# Residue replacements in a nanobody against a PqqD family protein

The target was the HPr-rel-A system PqqD family protein from Pseudorhodoferax sp. Leaf274.

Target sequence: MWRVHPDARLRMRHWGDESVVYHGASGSTHRLALPVGEMLELLQSVQATPEQISERIDLDRGDVDQVLQEMLRLGIAERL

Starting nanobody, numbered sequentially along the chain: QVQLVESGGGVVQTGDSLMLSCTVSGHLSDNNIAGWFRQTPRKQREFVAAISGLFRHTIYGNSVKGRFTVSRDNAKNMVYLRMNSLKPEDTAVYFCAVGDSLIDIYVRPEEYDYWGQGTQVTVSS

Predicted starting complex, target first:
């Protein structure tokens, strides 16, 4: 199970095929492809397994796993 | 440790097409974003195009959108820029660049870690 880290304080805006995400805890700003932004929006609303994310957003499981590990490294997401 | 070499530049006429290639001596992977920049003597380095490693998301500078296409082949360690409908304003030295990013899209030169030497493109009117 994965979720957005409760202390991340994300602020997101979407336009076109991209999202801009402000990560309040680190002060970093990320410009992300749409699928990554969709993953973050989902995980802000619910806790989910990688399989549930893959199905909901129609992404390859391997790609989802890579993004989740990077979000963990950045402090944006955590594994329960 | 990573070296980039651009090729395919030259002198062409207005309206022509040209393809630039960038050979990456290191391992090009999903953890890398690749980009193209260009520079003339009178202007700052301008963002042209980028392609992310994961998802192959592309983004273009406004002046080239619809005319240029960026692509990559990680297995061959190659990055490409196809330039169609060339104009005299496209005359510049074109630089290939690579940055360390799985999910971020970089459009600013300072976000890229490795740079090629550049290849000249000259578009005659």
């Amino acid at each position: 199970m994965w979720r957005v880290h409760p202390d991340a304080r994300l602020r997101m805006r979407h336009w076109g095929d991209e999202s801009v995400v402000y990560h309040g805890a680190s002060g970093s700003t990320h410009r992300l492809a749409l699928p990554v932004g969709e993953m973050l929006e989902l995980l802000q609303s619910v806790q989910a397994t990688p399989e549930q994310i893959s199905e909901r957003i129609d992404l390859d499981r391997g790609d989802v796993d890579q993004v989740l590990q990077e979000m963990l490294r950045l402090g944006i997401a955590e594994r329960l | 440790q990573v070296q980039l070499v651009e090729s395919g530049g030259g002198v062409v006429q207005t309206g022509d097409s040209l393809m630039l290639s960038c050979t990456v001596s290191g391992h090009l992977s999903d953890n890398n974003i690749a980009g193209w920049f260009r520079q003339t003597p009178r202007k700052q380095r301008e963002f042209v195009a980028a392609i992310s490693g994961l998802f192959r998301h592309t983004i273009y500078g406004n002046s080239v959108k619809g005319r240029f296409t960026v692509s990559r082949d990680n297995a061959k360690n190659m990055v490409y820029l196809r330039m169609n409908s060339l104009k005299p304003e496209d005359t510049a030295v074109y630089f290939c660049a690579v940055g360390d990013s799985l999910i971020d899209i970089y459009v600013r030169p300072e976000e890229y870690d490795y740079w090629g030497q550049g290849t000249q493109v000259t578009v005659s009117s």

Every structure and binding effect described here was predicted by computation rather than measured.

## Leu28 to Ile and Asp104 to Thr

The binder's Leu28, in CDR1, had no steady target contact, while Asp104, in CDR3, hydrogen-bonded to target His30. With Ile and Thr in their places, binding was predicted to weaken. No reliable pose emerged, possibly because threonine could not reproduce that bond, and the starting design remained the baseline.

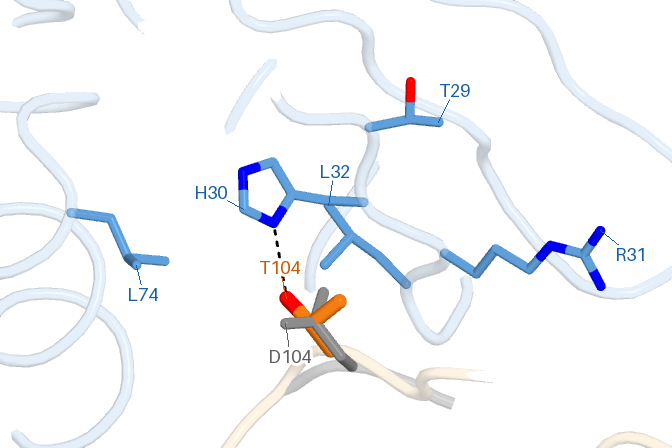
Asp104 to Thr near target His30 and Arg31, with the old side chain gray, the new one orange and target residues blue. In every panel, a dashed line is a polar contact in that particular model; the discussion ignores those that don't recur across predictions.

## His57 to Asn and Val107 to Ile

In CDR2, His57 lay against target Asp17, Glu18 and Ala33, hydrogen-bonding to Glu18; Val107 in CDR3 grazed target Arg31. This variant's modelled association was disfavored relative to the baseline. Ile107 settled against Arg31, but Asn57 kept only Ala33, so losing the acidic partners was the likely cost.

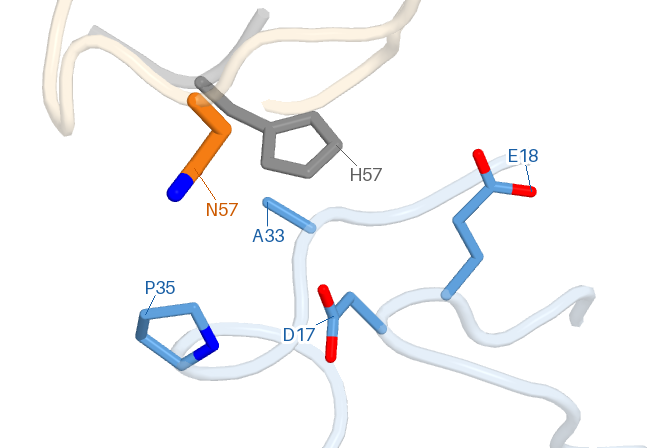
His57 to Asn beside target Asp17, Glu18 and Ala33.

## Ile103 to Val and Ile105 to Glu

Both CDR3 isoleucines touched target Leu32. Ile103 also met target Val67 and Glu70, and Ile105 shared a backbone hydrogen bond with target Arg31. Predicted binding went down sharply, leaving no dependable pose. Shortening one side chain and charging the other probably spoiled a hydrophobic contact.

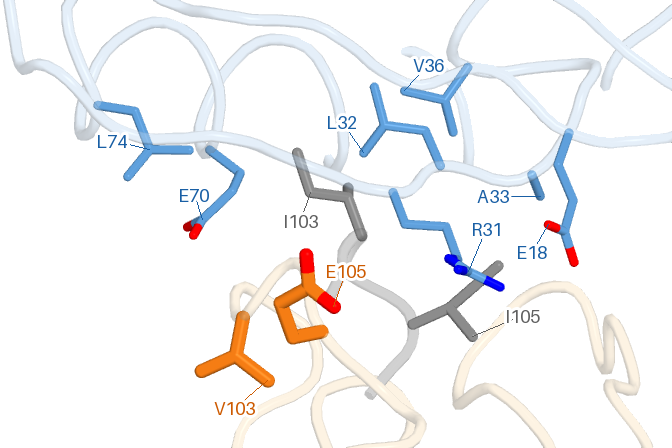
Ile103 to Val and Ile105 to Glu, overlaid on the baseline pose near target Arg31 and Leu32.

## Asp30 to Glu and His57 to Asp

The binder's Asp30, in CDR1, brushed target Gln66, and His57 bonded to target Glu18. This variant's computed hold was far weaker. Its placement was uncertain, but target Asp17 and Glu18 would plausibly repel the new aspartate.

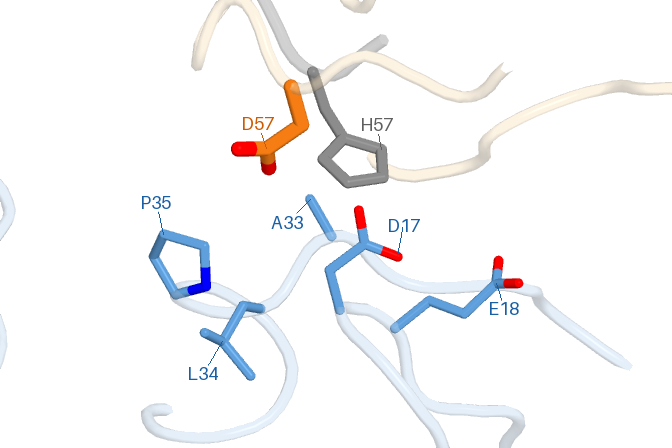
His57 to Asp beside target Asp17 and Glu18.

## Leu54 to Glu and Asp104 to Leu

Leu54, in CDR2, rested on target Asp63, and Asp104 on target His30. When both were replaced, binding was expected to weaken greatly. No clear pose formed; putting an acid beside Asp63 and removing His30's hydrogen-bond partner could each have contributed.

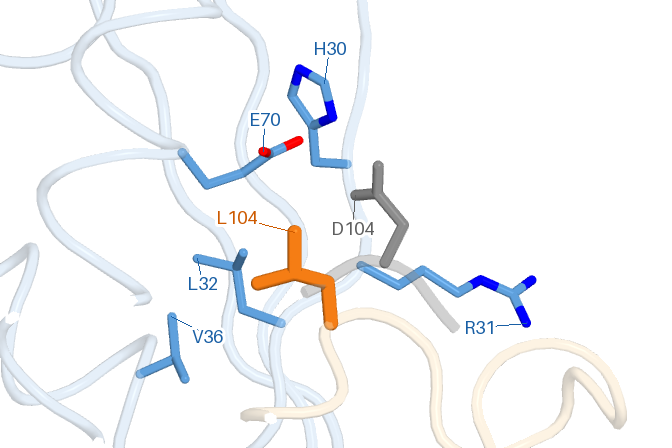
Asp104 to Leu near target His30 and Leu32.

## Asp30 to Leu and Phe55 to Glu

The binder's Asp30 skimmed target Gln66, whereas Phe55, in CDR2, covered target Val36, Leu59, Asp63 and Val67. Predicted association was strongly disfavored, with no settled pose. A carboxylate probably suited this largely hydrophobic, acid-edged patch poorly.

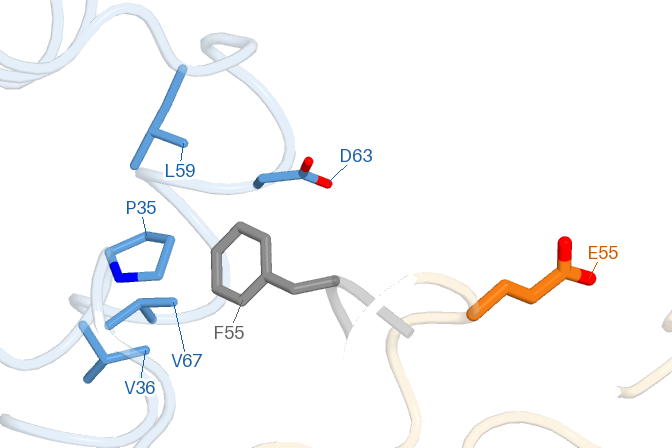
Phe55 to Glu, overlaid on the baseline pose near target Val36, Leu59 and Asp63.

## Leu102 to Trp and Asp104 to Gln

In CDR3, Leu102 leaned on Gln66 and Glu70 of a target helix, and Asp104 bonded to target His30. Computed binding fell steeply. The variant could not be placed reliably, perhaps because of tryptophan's bulk, the missing carboxylate, or both.

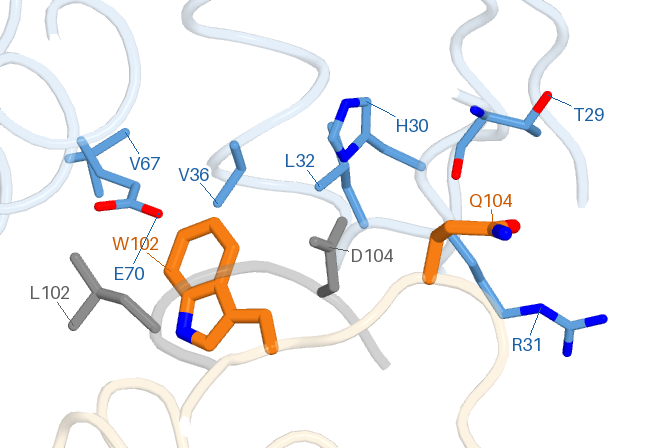
Leu102 to Trp and Asp104 to Gln, overlaid on the baseline pose near target His30 and Glu70.

## Asp30 to Asn and Phe55 to Asn

The binder's Asp30 lay at the margin by target Gln66, and Phe55 on the patch around target Val36. With asparagine at both, the predicted hold was weaker and the pose unresolved. This suggested that the patch also disliked uncharged polar groups.

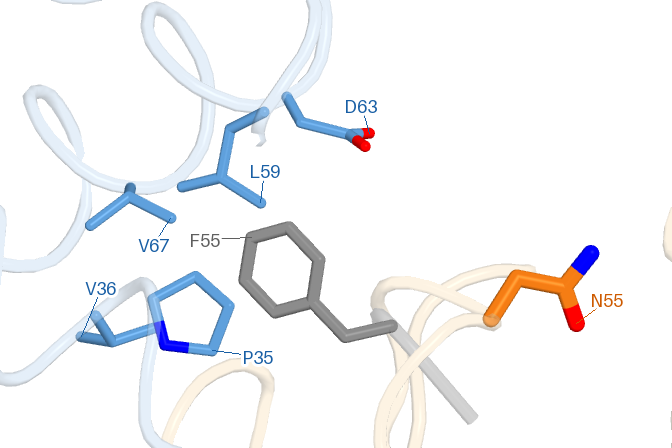
Phe55 to Asn near target Val36, Leu59 and Val67.

## Phe55 to Met and Leu102 to Pro

The binder's Phe55 spanned target Val36, Leu59, Asp63 and Val67, while Leu102 met target Gln66 and Glu70. With these replacements, binding was predicted to strengthen, and the variant became the baseline.

Met55 kept Val36 and Leu59, and Pro102 kept Glu70. Elsewhere in the binder, Ile103 traded target Val67 for Met71, and Leu54 left target Asp63. These sparser contacts did not explain the gain, although proline may have stiffened CDR3 in a useful shape.

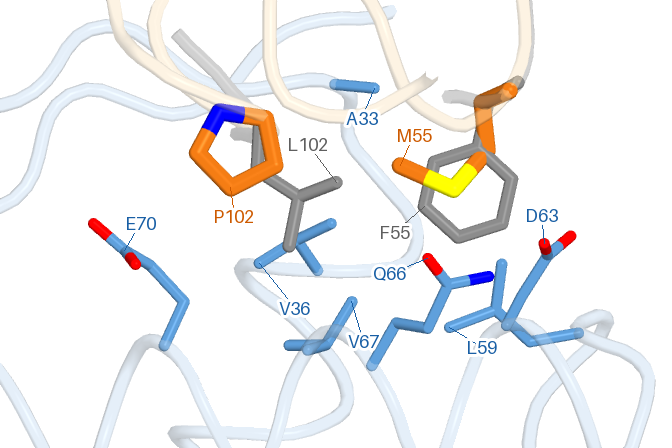
Phe55 to Met and Leu102 to Pro near target Val36, Leu59 and Glu70.

## Ser52 to Thr and Met55 to Phe

In CDR2, Ser52 had no lasting target contact, and Met55 touched target Val36 and Leu59. Modelled association was favored over the baseline, so both replacements were carried forward.

Phe55 regained target Asp63 and Val67 and added Pro35, while binder Ile103 shifted from target Met71 to Val36. The ring's broader coverage was a plausible cause, though Thr52, still without a steady partner, might have acted indirectly.

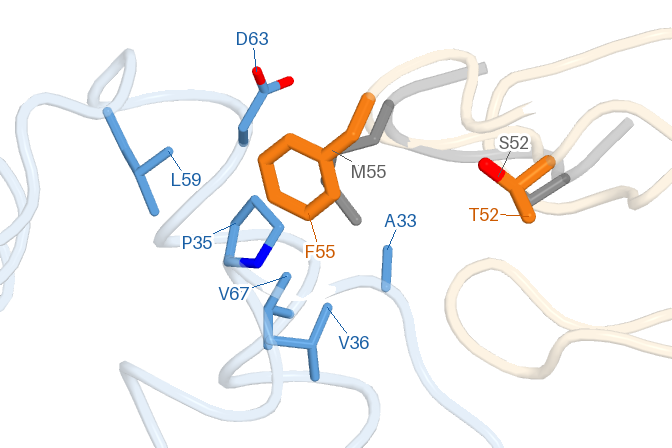
Ser52 to Thr and Met55 to Phe, with target Pro35, Val36 and Leu59.

## Phe55 to Tyr and Val107 to Ile

The binder's Phe55 occupied the hydrophobic patch, and Val107 lightly touched target Arg31. This variant's predicted hold was much weaker. Ile107 met Arg31, while Tyr55 gained target Ala33 but lost Pro35, Asp63 and Val67. Binder His57 also lost its bond to target Glu18, suggesting that accommodating the hydroxyl had displaced CDR2.

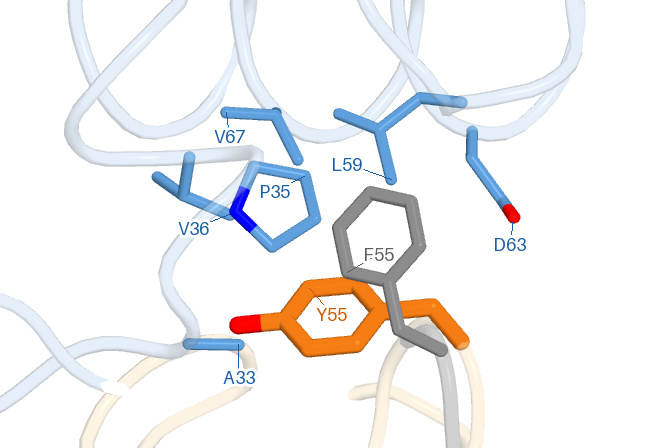
Phe55 to Tyr near target Ala33, Val36 and Leu59.

## Asn31 to Asp and Phe55 to Trp

Asn31, in CDR1, grazed target Gln66, and Phe55 covered the patch around target Val36. When both were replaced, binding was expected to weaken markedly. Asp31 made no steady contact. Trp55 kept most of the patch and reached target Ala33, but binder His57 again parted from target Glu18. A larger ring seemed to disturb that neighboring interaction.

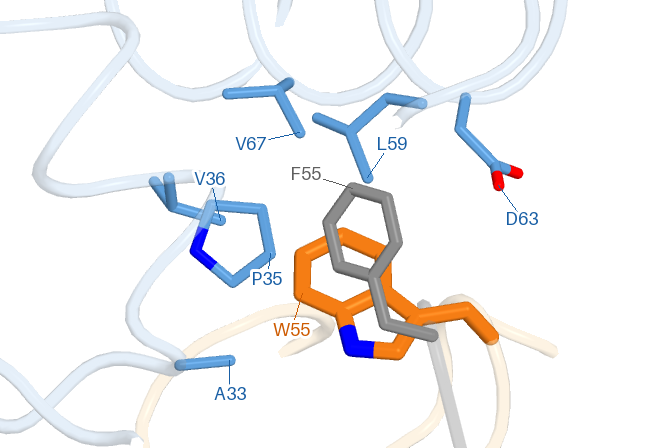
Phe55 to Trp near target Ala33, Val36 and Val67.

## Asp30 to Leu and Ile59 to Trp

The binder's Asp30 sat near the like-charged target Asp63, and its Ile59, in CDR2, just reached target Glu18 and Arg31. Computed association was heavily disfavored, with no trustworthy pose. Any relief of repulsion was apparently outweighed, perhaps by tryptophan's size or a change in CDR1.

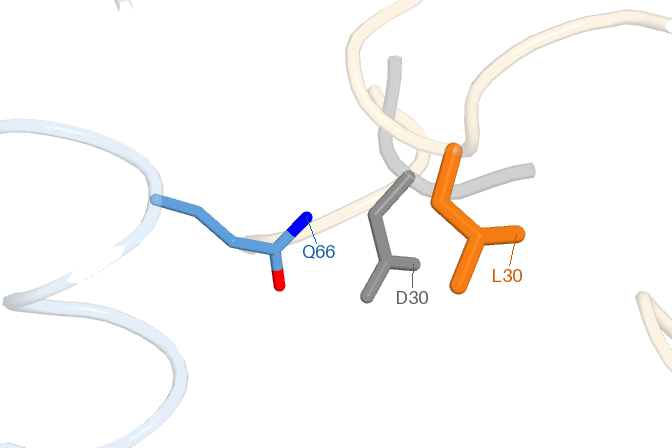
Asp30 to Leu, overlaid on the baseline pose near target Gln66.

## Phe55 to Val and Ile59 to Pro

The binder's Phe55 contacted target Pro35, Val36, Leu59, Asp63 and Val67, while its Ile59 brushed target Glu18 and Arg31. Predicted binding went up, and this variant became the baseline.

Val55 retained only target Leu59, Pro59 grazed target Glu18, and binder Ile103 moved from target Val36 back to Met71. The contacts offered little explanation. Proline may have restrained CDR2 while valine preserved a compact hydrophobic contact, but neither was tested alone.

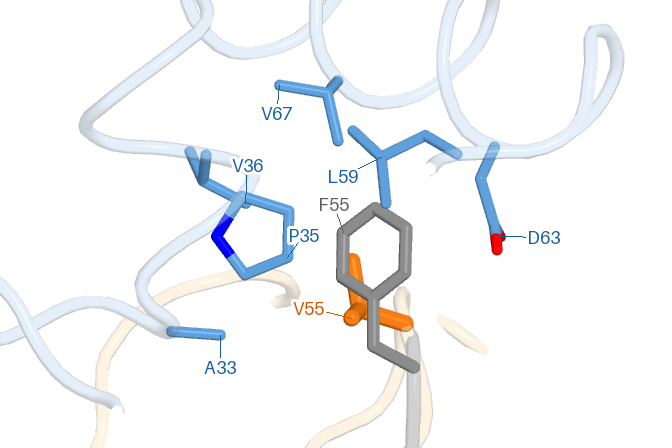
Phe55 to Val near target Val36 and Leu59.

## Leu54 to Asp and Pro102 to Lys

The binder's Leu54 now rested on target Gln66 and Val67, and Pro102 on target Glu70. This variant's modelled hold was far weaker, and its pose was undefined. Lysine might have paired with Glu70, but losing leucine's packing or proline's rigidity probably mattered more.

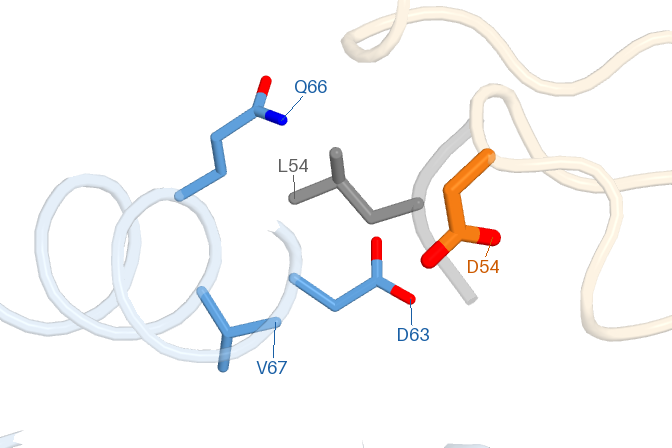
Leu54 to Asp, overlaid on the baseline pose near target Asp63, Gln66 and Val67.

## Asp30 to Leu and Leu54 to Asn

The binder's Asp30 skimmed target Gln66, and Leu54 lay against that residue and target Val67. With both replaced, binding was predicted to weaken greatly, and no convincing pose remained. Asparagine may have been too polar for Val67, although every variant containing Leu30 had also fared badly.

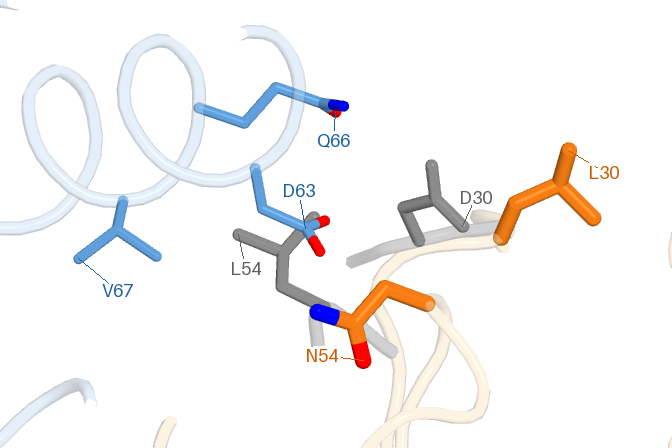
Asp30 to Leu and Leu54 to Asn, overlaid on the baseline pose near target Gln66 and Val67.

## Val55 to Phe and Pro102 to Leu

The binder's Val55 touched target Leu59, and Pro102 target Glu70. With the original residues restored, computed association was disfavored relative to the baseline. Phe55 covered its wider patch again and Leu102 regained target Gln66, but binder Leu54 lost target Val67, and Ile103 exchanged target Met71 for Val36 and Val67. The broader contact may not have compensated for a more flexible CDR3.

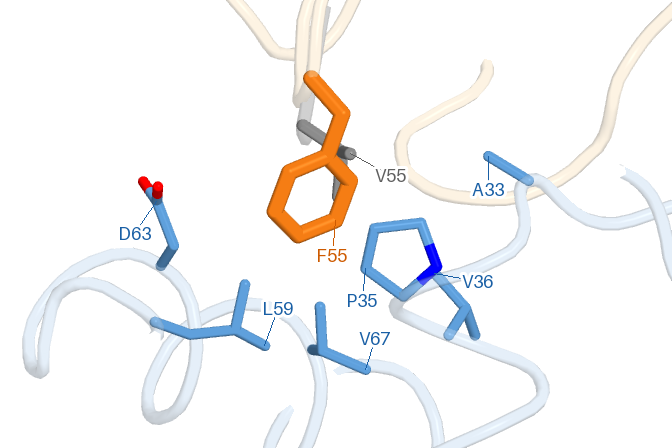
Val55 to Phe near target Pro35, Val36, Leu59 and Val67.

## The final design and the target's preferences

The best design carried Ser52 to Thr, Phe55 to Val, Ile59 to Pro and Leu102 to Pro. It had a well-defined modelled interface and was predicted to bind far better than the starting nanobody.

Final sequence: QVQLVESGGGVVQTGDSLMLSCTVSGHLSDNNIAGWFRQTPRKQREFVAAITGLVRHTPYGNSVKGRFTVSRDNAKNMVYLRMNSLKPEDTAVYFCAVGDSPIDIYVRPEEYDYWGQGTQVTVSS

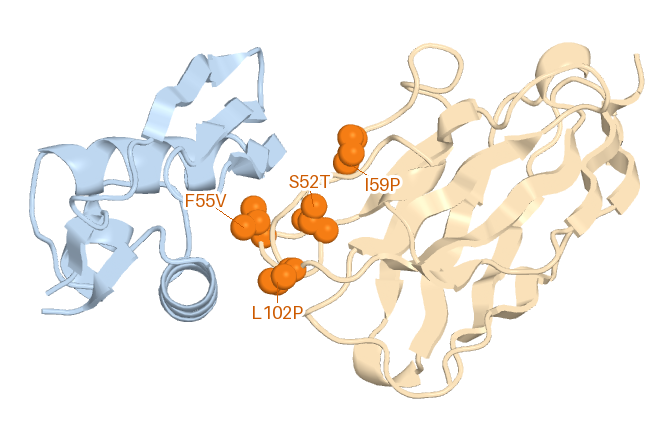
The final complex, with the target pale blue, the binder pale orange and side chains that differ from the start as orange spheres.

The predictions favored an interface carried by CDR2 and CDR3. Its polar anchors were binder His57 on target Glu18, binder Asp104 on target His30, and the backbone of binder Ile105 on that of target Arg31. Hydrophobic binder side chains supplied the packing: Ile103 and Ile105 around target Leu32, Leu54 on target Val67, and Val55 on target Leu59.

At binder position 55, Val, Met and Phe each appeared in an improved variant, as did proline at positions 59 and 102, so fit and loop shape seemed to matter more than breadth of contact. Because replacements came in pairs, individual preferences remained inferences. With that caveat, the predictions favored keeping the binder's His57 and Asp104, and avoiding polar or acidic residues at 54, 55 and 105, Tyr or Trp at 55, Trp at 59 or 102, and Leu at 30.